User: The target is a DUF7723 domain-containing protein from Bacillota, and the binder is a 77-residue minibinder.

Target sequence: MTETDKRRIADAAEMIVGGYAFLKEQGKIKVVNLNMDEPHVMIISPSGEMLESSMDPIEQQVALDIWQEDSEFMEAVDA

Starting binder: SLPDARLRAEIPPASGDLAVARVDAERRMRAIVAAFLASARARGVTYRPLGPIRLLREPEDPSEPFRVRLDFESVPN

Structure prediction before any mutation:
Amino acid sequence: MTETDKRRIADAAEMIVGGYAFLKEQGKIKVVNLNMDEPHVMIISPSGEMLESSMDPIEQQVALDIWQEDSEFMEAVDA
Amino acid sequence: SLPDARLRAEIPPASGDLAVARVDAERRMRAIVAAFLASARARGVTYRPLGPIRLLREPEDPSEPFRVRLDFESVPN
Repeated sequence: MTETDKRRIADAAEMIVGGYAFLKEQGKIKVVNLNMDEPHVMIISPSGEMLESSMDPIEQQVALDIWQEDSEFMEAVDA
Repeated sequence: SLPDARLRAEIPPASGDLAVARVDAERRMRAIVAAFLASARARGVTYRPLGPIRLLREPEDPSEPFRVRLDFESVPN
């Protein structure tokens, strides 16, 4: 991924935590690891189930842990 | 460069007086940020804001929300 690609993803993300960008995509959550120059992507269901991944197992667990702990900041951020 | 974390929020105006509503929106965003920072600290991660809360859109009437954003960097321990 180019720097321009990373910036576009970051600007579209609902939140970024630990360099992992979280995007809403048609009832699913797309996760992109912006710390990598290669496209490391994971798709999860809203319940946190991994549906697809090009991430390694360590990245997958980090992204899932972030989602479990911080998903409230993505969907519950209104008064 | 890219931030290590970013939060975005849409905050409905609490008052028809938009100056009062902006103060309230900033207070609510600070509360959201505090909760996020506490959650990160529980995992051993410290984030530092990269600047003040940014107002991406200020509503012209009470039917529109404030849109706000805050970027962070991680701080080594």

What is the site like?

Model: It includes a target strand from Glu14 to Val17, the loop glycines Gly18 and Gly19, and helical residues such as Asp11, Asp70 and Phe73. The binder meets it mainly with its first strand and its helix. All structures and binding effects here are model predictions, so experiments might disagree.

User: Which direction does predicted binding move with glutamine in place of the binder's Phe36, a helix residue resting against target Val17, Asp70 and Phe73?

Model: Sharply downward. The variant has no reliable bound structure. A polar amide is probably a poor replacement for a ring on this largely hydrophobic patch. The starting design remains the incumbent, the best so far, on which the next substitution is made.

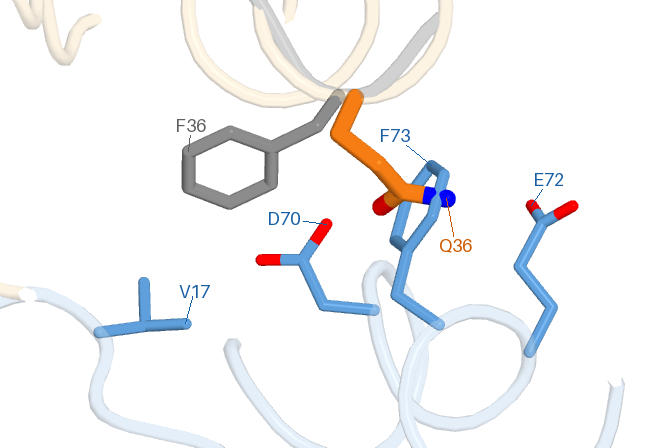
Glutamine (orange) in place of Phe36 (gray), overlaid on the earlier pose, with target Val17, Asp70, Glu72 and Phe73 (blue). The close-ups each come from a single predicted structure, whose polar contacts are dashed; the text follows the consensus of the predictions, so the two can differ.

User: Binder Ala9, on the first strand, touches target Val77. Is phenylalanine in its place a predicted gain, loss, or neutral?

Model: A large loss, with no dependable placement on the target. The space beside target Val77 may be too small for a ring.

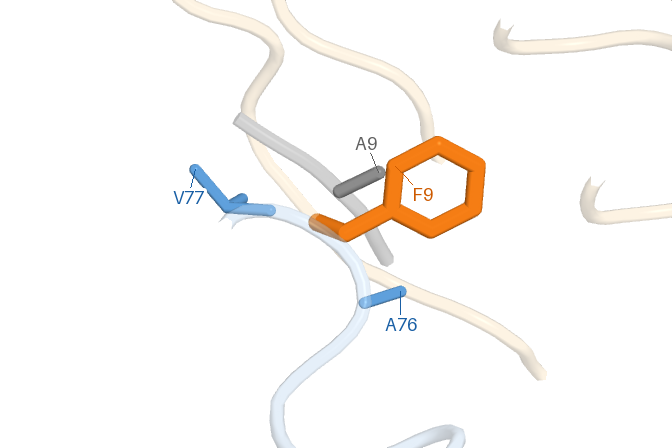
Phenylalanine in place of Ala9, with target Ala76 and Val77.

User: Binder Pro3, in the opening loop, grazes target Ile16. Say whether arginine in its place raises predicted binding.

Model: It doesn't; it lowers it greatly, and the docking becomes uncertain. So slight a contact explains little, though proline's rigidity may steady the entry into the first strand.

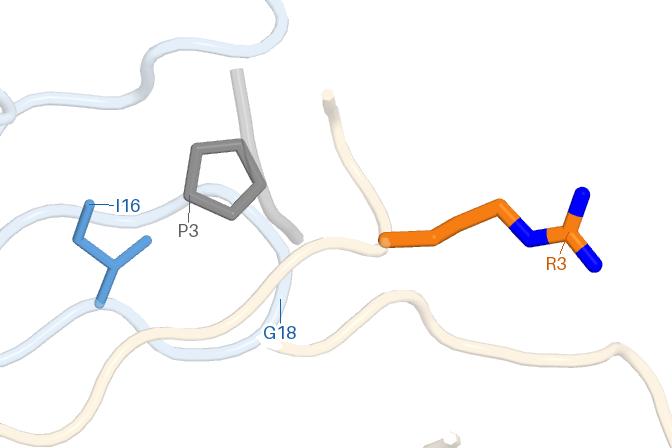
Arginine in place of Pro3, overlaid on the earlier pose, with target Ile16 and Gly18.

User: On the binder's first strand, Arg6 forms a salt bridge with target Asp11 and a hydrogen bond to target Ala10's backbone. It also touches target Ile16 and pairs backbones with it. Where does predicted binding go with phenylalanine in its place?

Model: Far downward, with no convincing complex. Phenylalanine cannot make arginine's polar side-chain contacts, and its rigid bulk may disturb the strand pairing.

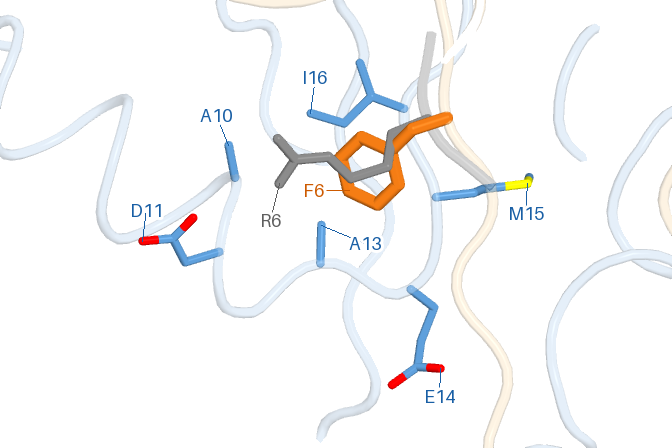
Phenylalanine in place of Arg6, with target residues including Ala10, Asp11 and Ile16.

User: Binder Arg28, in the helix, has no consistent target contact. Label methionine in its place as gain, loss, or neutral.

Model: A large predicted loss, leaving the binding mode unresolved. The contacts don't explain it.

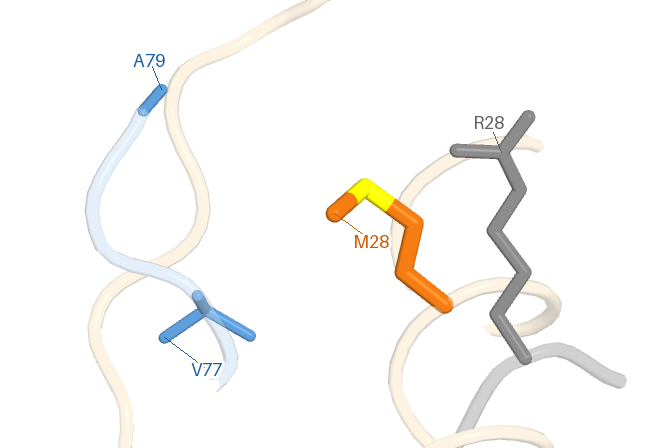
Methionine in place of Arg28, with target Val77 and Ala79.

User: Binder Leu70, on the fourth strand, also lacks a regular target partner. Does valine in its place raise predicted binding?

Model: It doesn't; it lowers it, and no trustworthy pose emerges. A shorter side chain might loosen the binder's own packing.

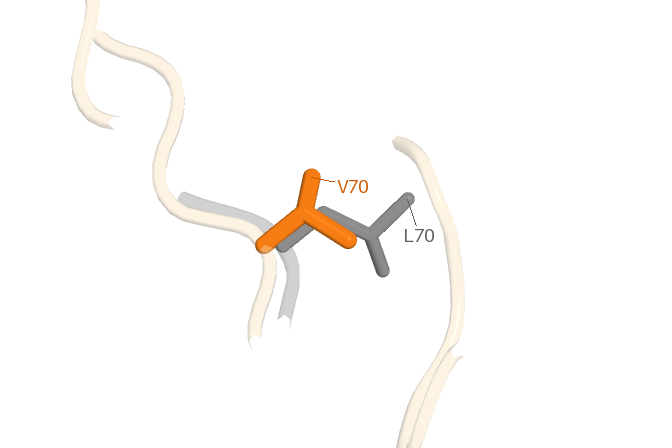
Valine in place of Leu70, with no target residue near enough to show.

User: Which way does predicted binding move with methionine in place of binder Phe36, the ring against target Val17, Asp70 and Phe73?

Model: Steeply downward, without a settled complex. Methionine is hydrophobic, so the patch seems to need shape as well as greasiness.

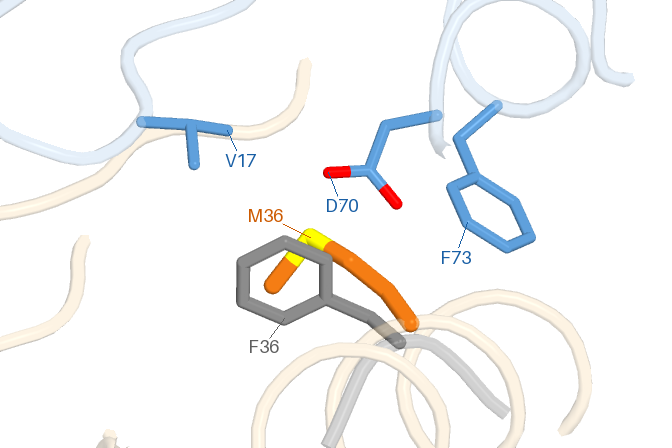
Methionine in place of Phe36, with target Val17, Asp70 and Phe73.

User: Binder Ala35, in the helix, lies against target Phe73. Is leucine in its place a gain, loss, or neutral?

Model: A large predicted loss. The binder cannot be placed reliably, perhaps because branched leucine crowds the target's ring.

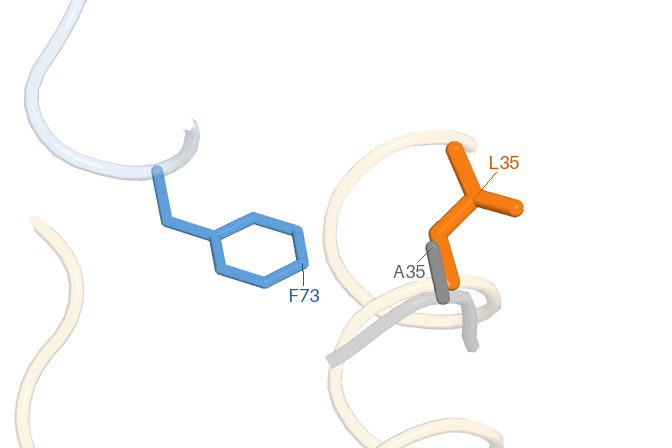
Leucine in place of Ala35, with target Phe73.

User: Say whether methionine in place of binder Ala9, which touches target Val77, raises predicted binding.

Model: It doesn't; binding falls a long way and the pose is uncertain. A flexible chain fares as poorly as a ring, suggesting that room is limited.

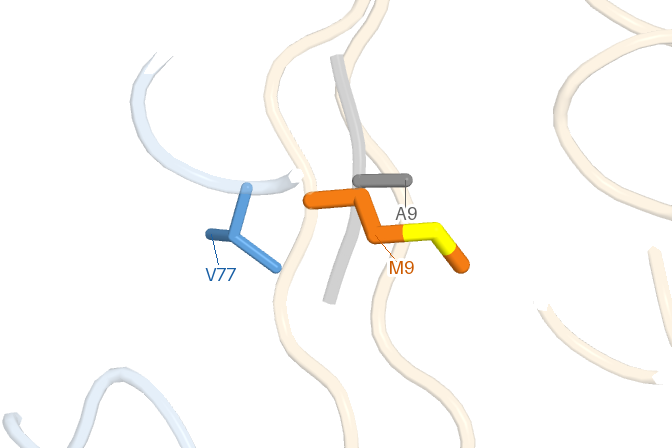
Methionine in place of Ala9, with target Val77.

User: Binder Ala42, in the helix, makes no lasting target contact. Which direction does predicted binding take with arginine in its place?

Model: Upward, and this variant becomes the incumbent. Arg42 finds no steady partner either, and binder Arg43 stops leaning on target Glu69, so contacts don't account for the gain. Longer-range attraction to the acidic target is one possibility.

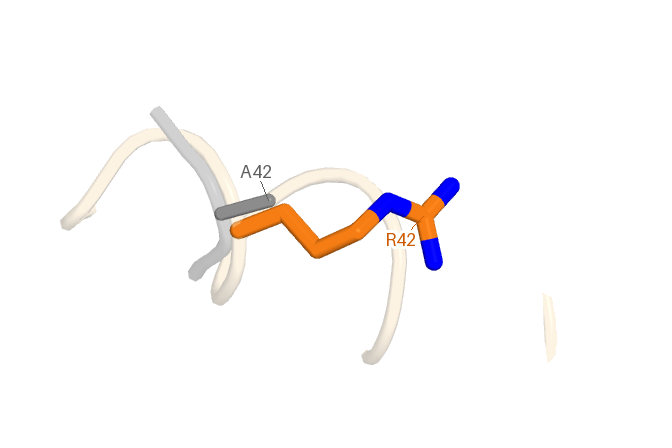
Arginine in place of Ala42, with no target residue near enough to show.

User: Label arginine in place of binder Ala35, the neighbor of target Phe73, as gain, loss, or neutral.

Model: A large predicted gain, so Arg35 joins Arg42 in the incumbent. It still lies against target Phe73, which gains a contact with binder Ile32 and loses one with binder Ser39. Arginine's slender chain can plausibly run along the ring while its charge suits the acidic surroundings.

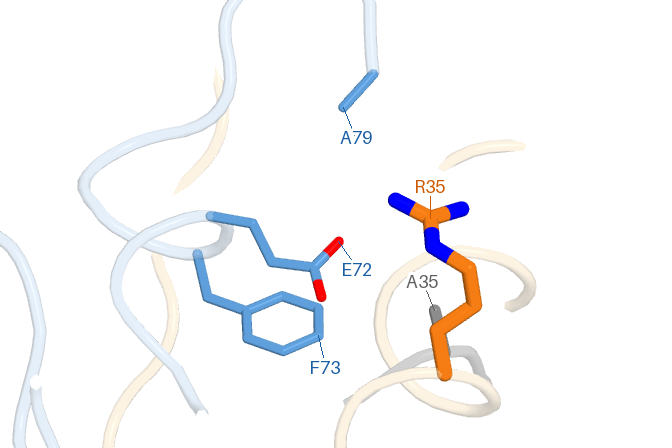
Arginine in place of Ala35, with target Glu72, Phe73 and Ala79.

User: Does tryptophan in place of that Arg35, against target Phe73, raise predicted binding?

Model: It doesn't; it lowers it severely, leaving no clear bound arrangement. As with leucine, a broad hydrophobic group seems to fit worse than a small or slender one.

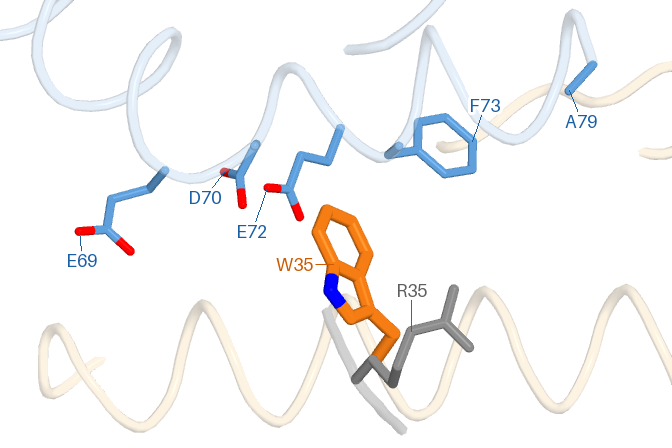
Tryptophan in place of Arg35, with target residues including Glu72 and Phe73.

User: Binder Arg6 engages target Ala10, Asp11 and Ile16. Which way does predicted binding move with alanine in its place?

Model: Upward, and Ala6 enters the incumbent. The bonds to target Ala10 and Asp11 go, but packing and backbone pairing with target Ile16 stay. Binder Arg8 trades a hydrogen bond to target Asp11's backbone for one to Ala12's, and now touches and pairs backbones with target Glu14. A small side chain may let the strands pair further, outweighing the lost salt bridge.

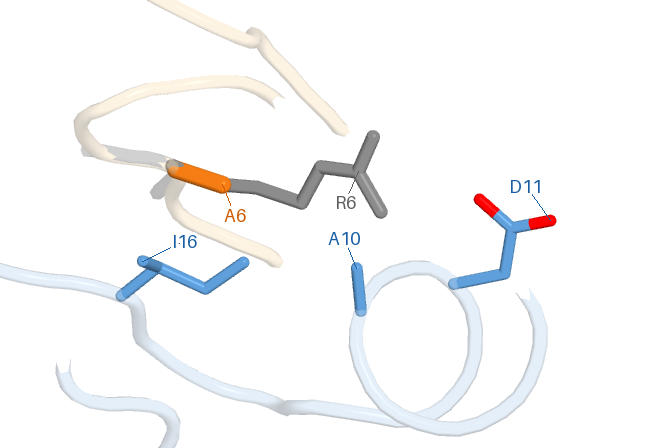
Alanine in place of Arg6, with target Ala10, Asp11 and Ile16.

User: Is leucine in place of that Ala6, paired with target Ile16, a gain, loss, or neutral?

Model: A large predicted loss, although both contacts with target Ile16 survive. Binder Arg8 shifts from target Ala12's backbone to those of Asp11 and Ala13. Binder Arg69 swaps a bond to target Ala10's backbone for a salt bridge with Asp11, and binder Phe36 leaves target Met15. Bulk close to the backbone, which phenylalanine also has and arginine lacks, may push the interface out of position.

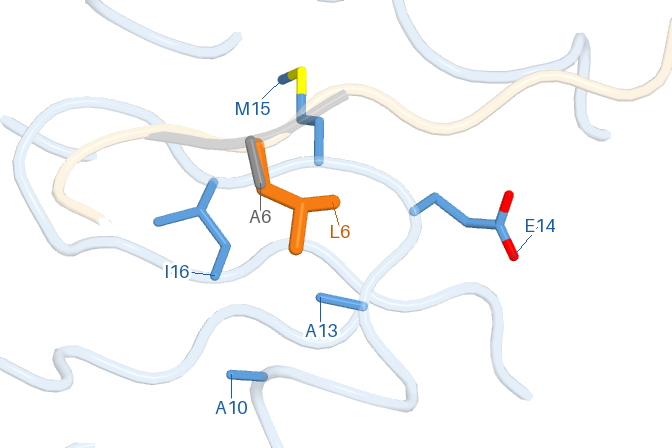
Leucine in place of Ala6, with target residues including Ala10, Met15 and Ile16.

User: Binder Arg8, on the first strand, bonds to the backbones of target Ala12 and Glu14 and rests on the latter. Say whether phenylalanine in its place raises predicted binding.

Model: It doesn't; it lowers it. The ring still touches target Glu14, but both hydrogen bonds vanish, and binder Phe36 loses target Met15. Packing alone apparently cannot secure this end of the strand.

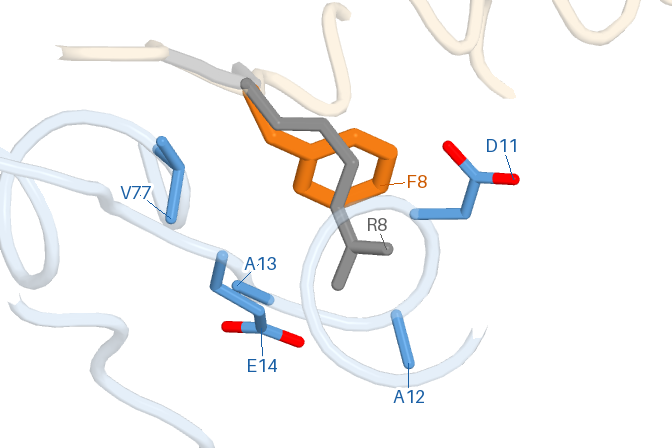
Phenylalanine in place of Arg8, with target residues including Ala12 and Glu14.

User: Binder Asp4, on the same strand, pairs backbones with target Gly18 and Gly19. Where does predicted binding go with isoleucine in its place?

Model: Nowhere; it stays about flat, and the incumbent keeps Asp4. Isoleucine preserves the pairing and adds packing against target Gly18, while binder Arg43 gains a salt bridge with target Glu69. The backbone probably does the important work here.

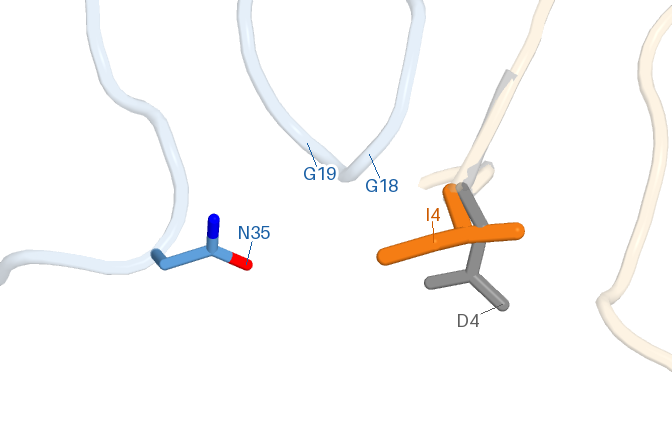
Isoleucine in place of Asp4, with target Gly18, Gly19 and Asn35.

User: In the incumbent, Phe36 nestles against target Met15, Val17 and Phe73. Label histidine in its place as gain, loss, or neutral.

Model: A large predicted loss. Only the contact with target Phe73 remains. The smaller, more polar ring seems unable to span the hydrophobic patch.

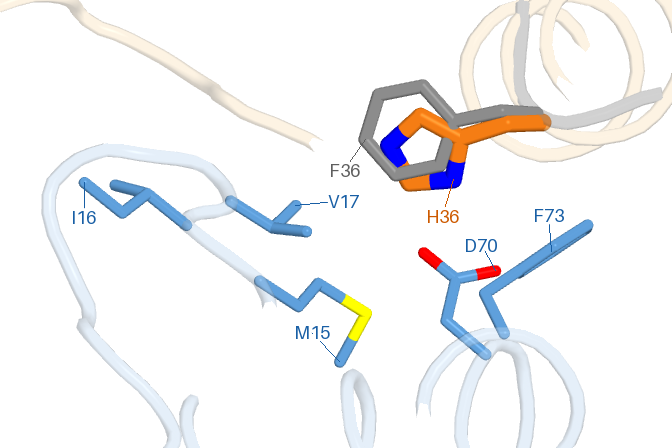
Histidine in place of Phe36, with target residues including Met15, Val17 and Phe73.

User: Binder Tyr47, on the second strand, hydrogen-bonds to target Gly18's backbone. Does glutamine in its place raise predicted binding?

Model: It doesn't; binding is roughly flat, and the incumbent stands. Glutamine holds no steady target contact, and binder Arg69 loses its bond to target Ala13's backbone. Neither bond appears essential.

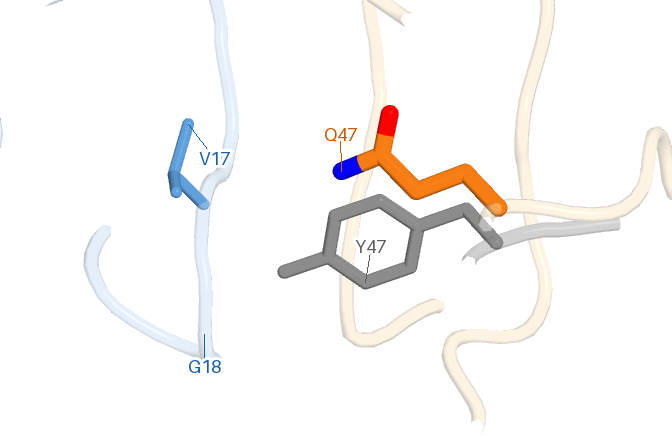
Glutamine in place of Tyr47, with target Val17 and Gly18.

User: Binder Ala5, on the first strand, only brushes target Ile16 and Val17. Which direction does predicted binding move with leucine in its place?

Model: Downward. Leucine makes no firmer contact, but other positions shift. Binder Arg35 gains a salt bridge with target Glu72, and binder Phe36 and Arg43 settle against target Asp70 and Glu69, respectively. Meanwhile binder Leu7 loses target Phe73, binder Phe36 loses target Met15, and binder Ser39 loses its hydrogen bond to target Asp70. The added bulk may nudge the helix away from its better fit.

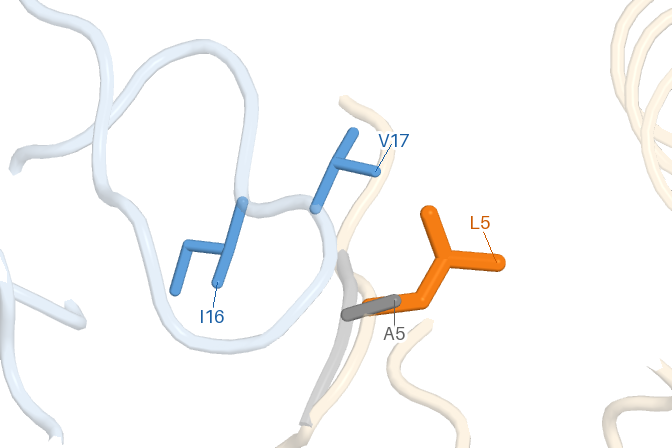
Leucine in place of Ala5, with target Ile16 and Val17.

User: Which design comes out best overall?

Model: The one with alanine in place of Arg6, arginine in place of Ala35 and arginine in place of Ala42. It is predicted to bind far better than the start, and its interface is modelled with confidence.

Final binder: SLPDAALRAEIPPASGDLAVARVDAERRMRAIVARFLASARRRGVTYRPLGPIRLLREPEDPSEPFRVRLDFESVPN

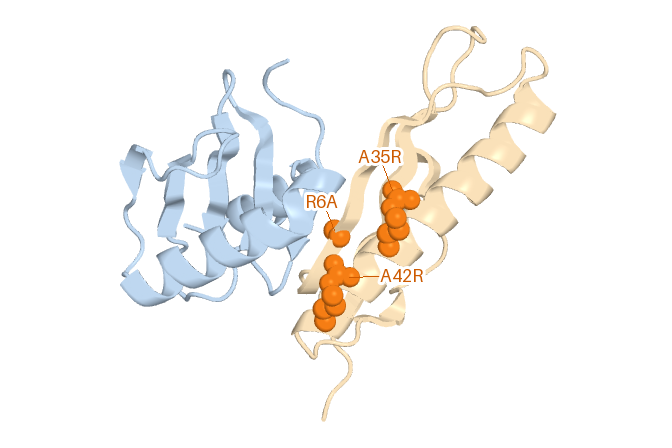
The final complex, with the target pale blue, the binder pale orange and the substituted side chains as orange spheres.

User: What does this target want from a binder?

Model: The predictions favor a strand that pairs with the target's backbone, from binder position 4 at target Gly18 and Gly19, through position 6 at Ile16, to position 8 at Glu14. Alanine does best among the residues tried at binder positions 5, 6 and 9, and arginine beats phenylalanine at 8. Position 4 accepts aspartate or isoleucine.

On the binder's helix, they favor phenylalanine at 36, spanning target Met15, Val17 and Phe73, and arginine at 35 alongside target Phe73. Arginine at 42 helps without a steady contact. Binder Leu7 and Ile32 also meet target Phe73, binder Ser39 and Arg43 bond to target Asp70, and binder Arg69 reaches the backbone around target Asp11, though no variant tests these directly.

The predictions argue against bulky hydrophobic residues at binder positions 5, 6, 8, 9 and 35, and against replacing Phe36. They also favor keeping binder Pro3, Arg28 and Leu70, where substitutions are costly despite little or no direct contact with the target.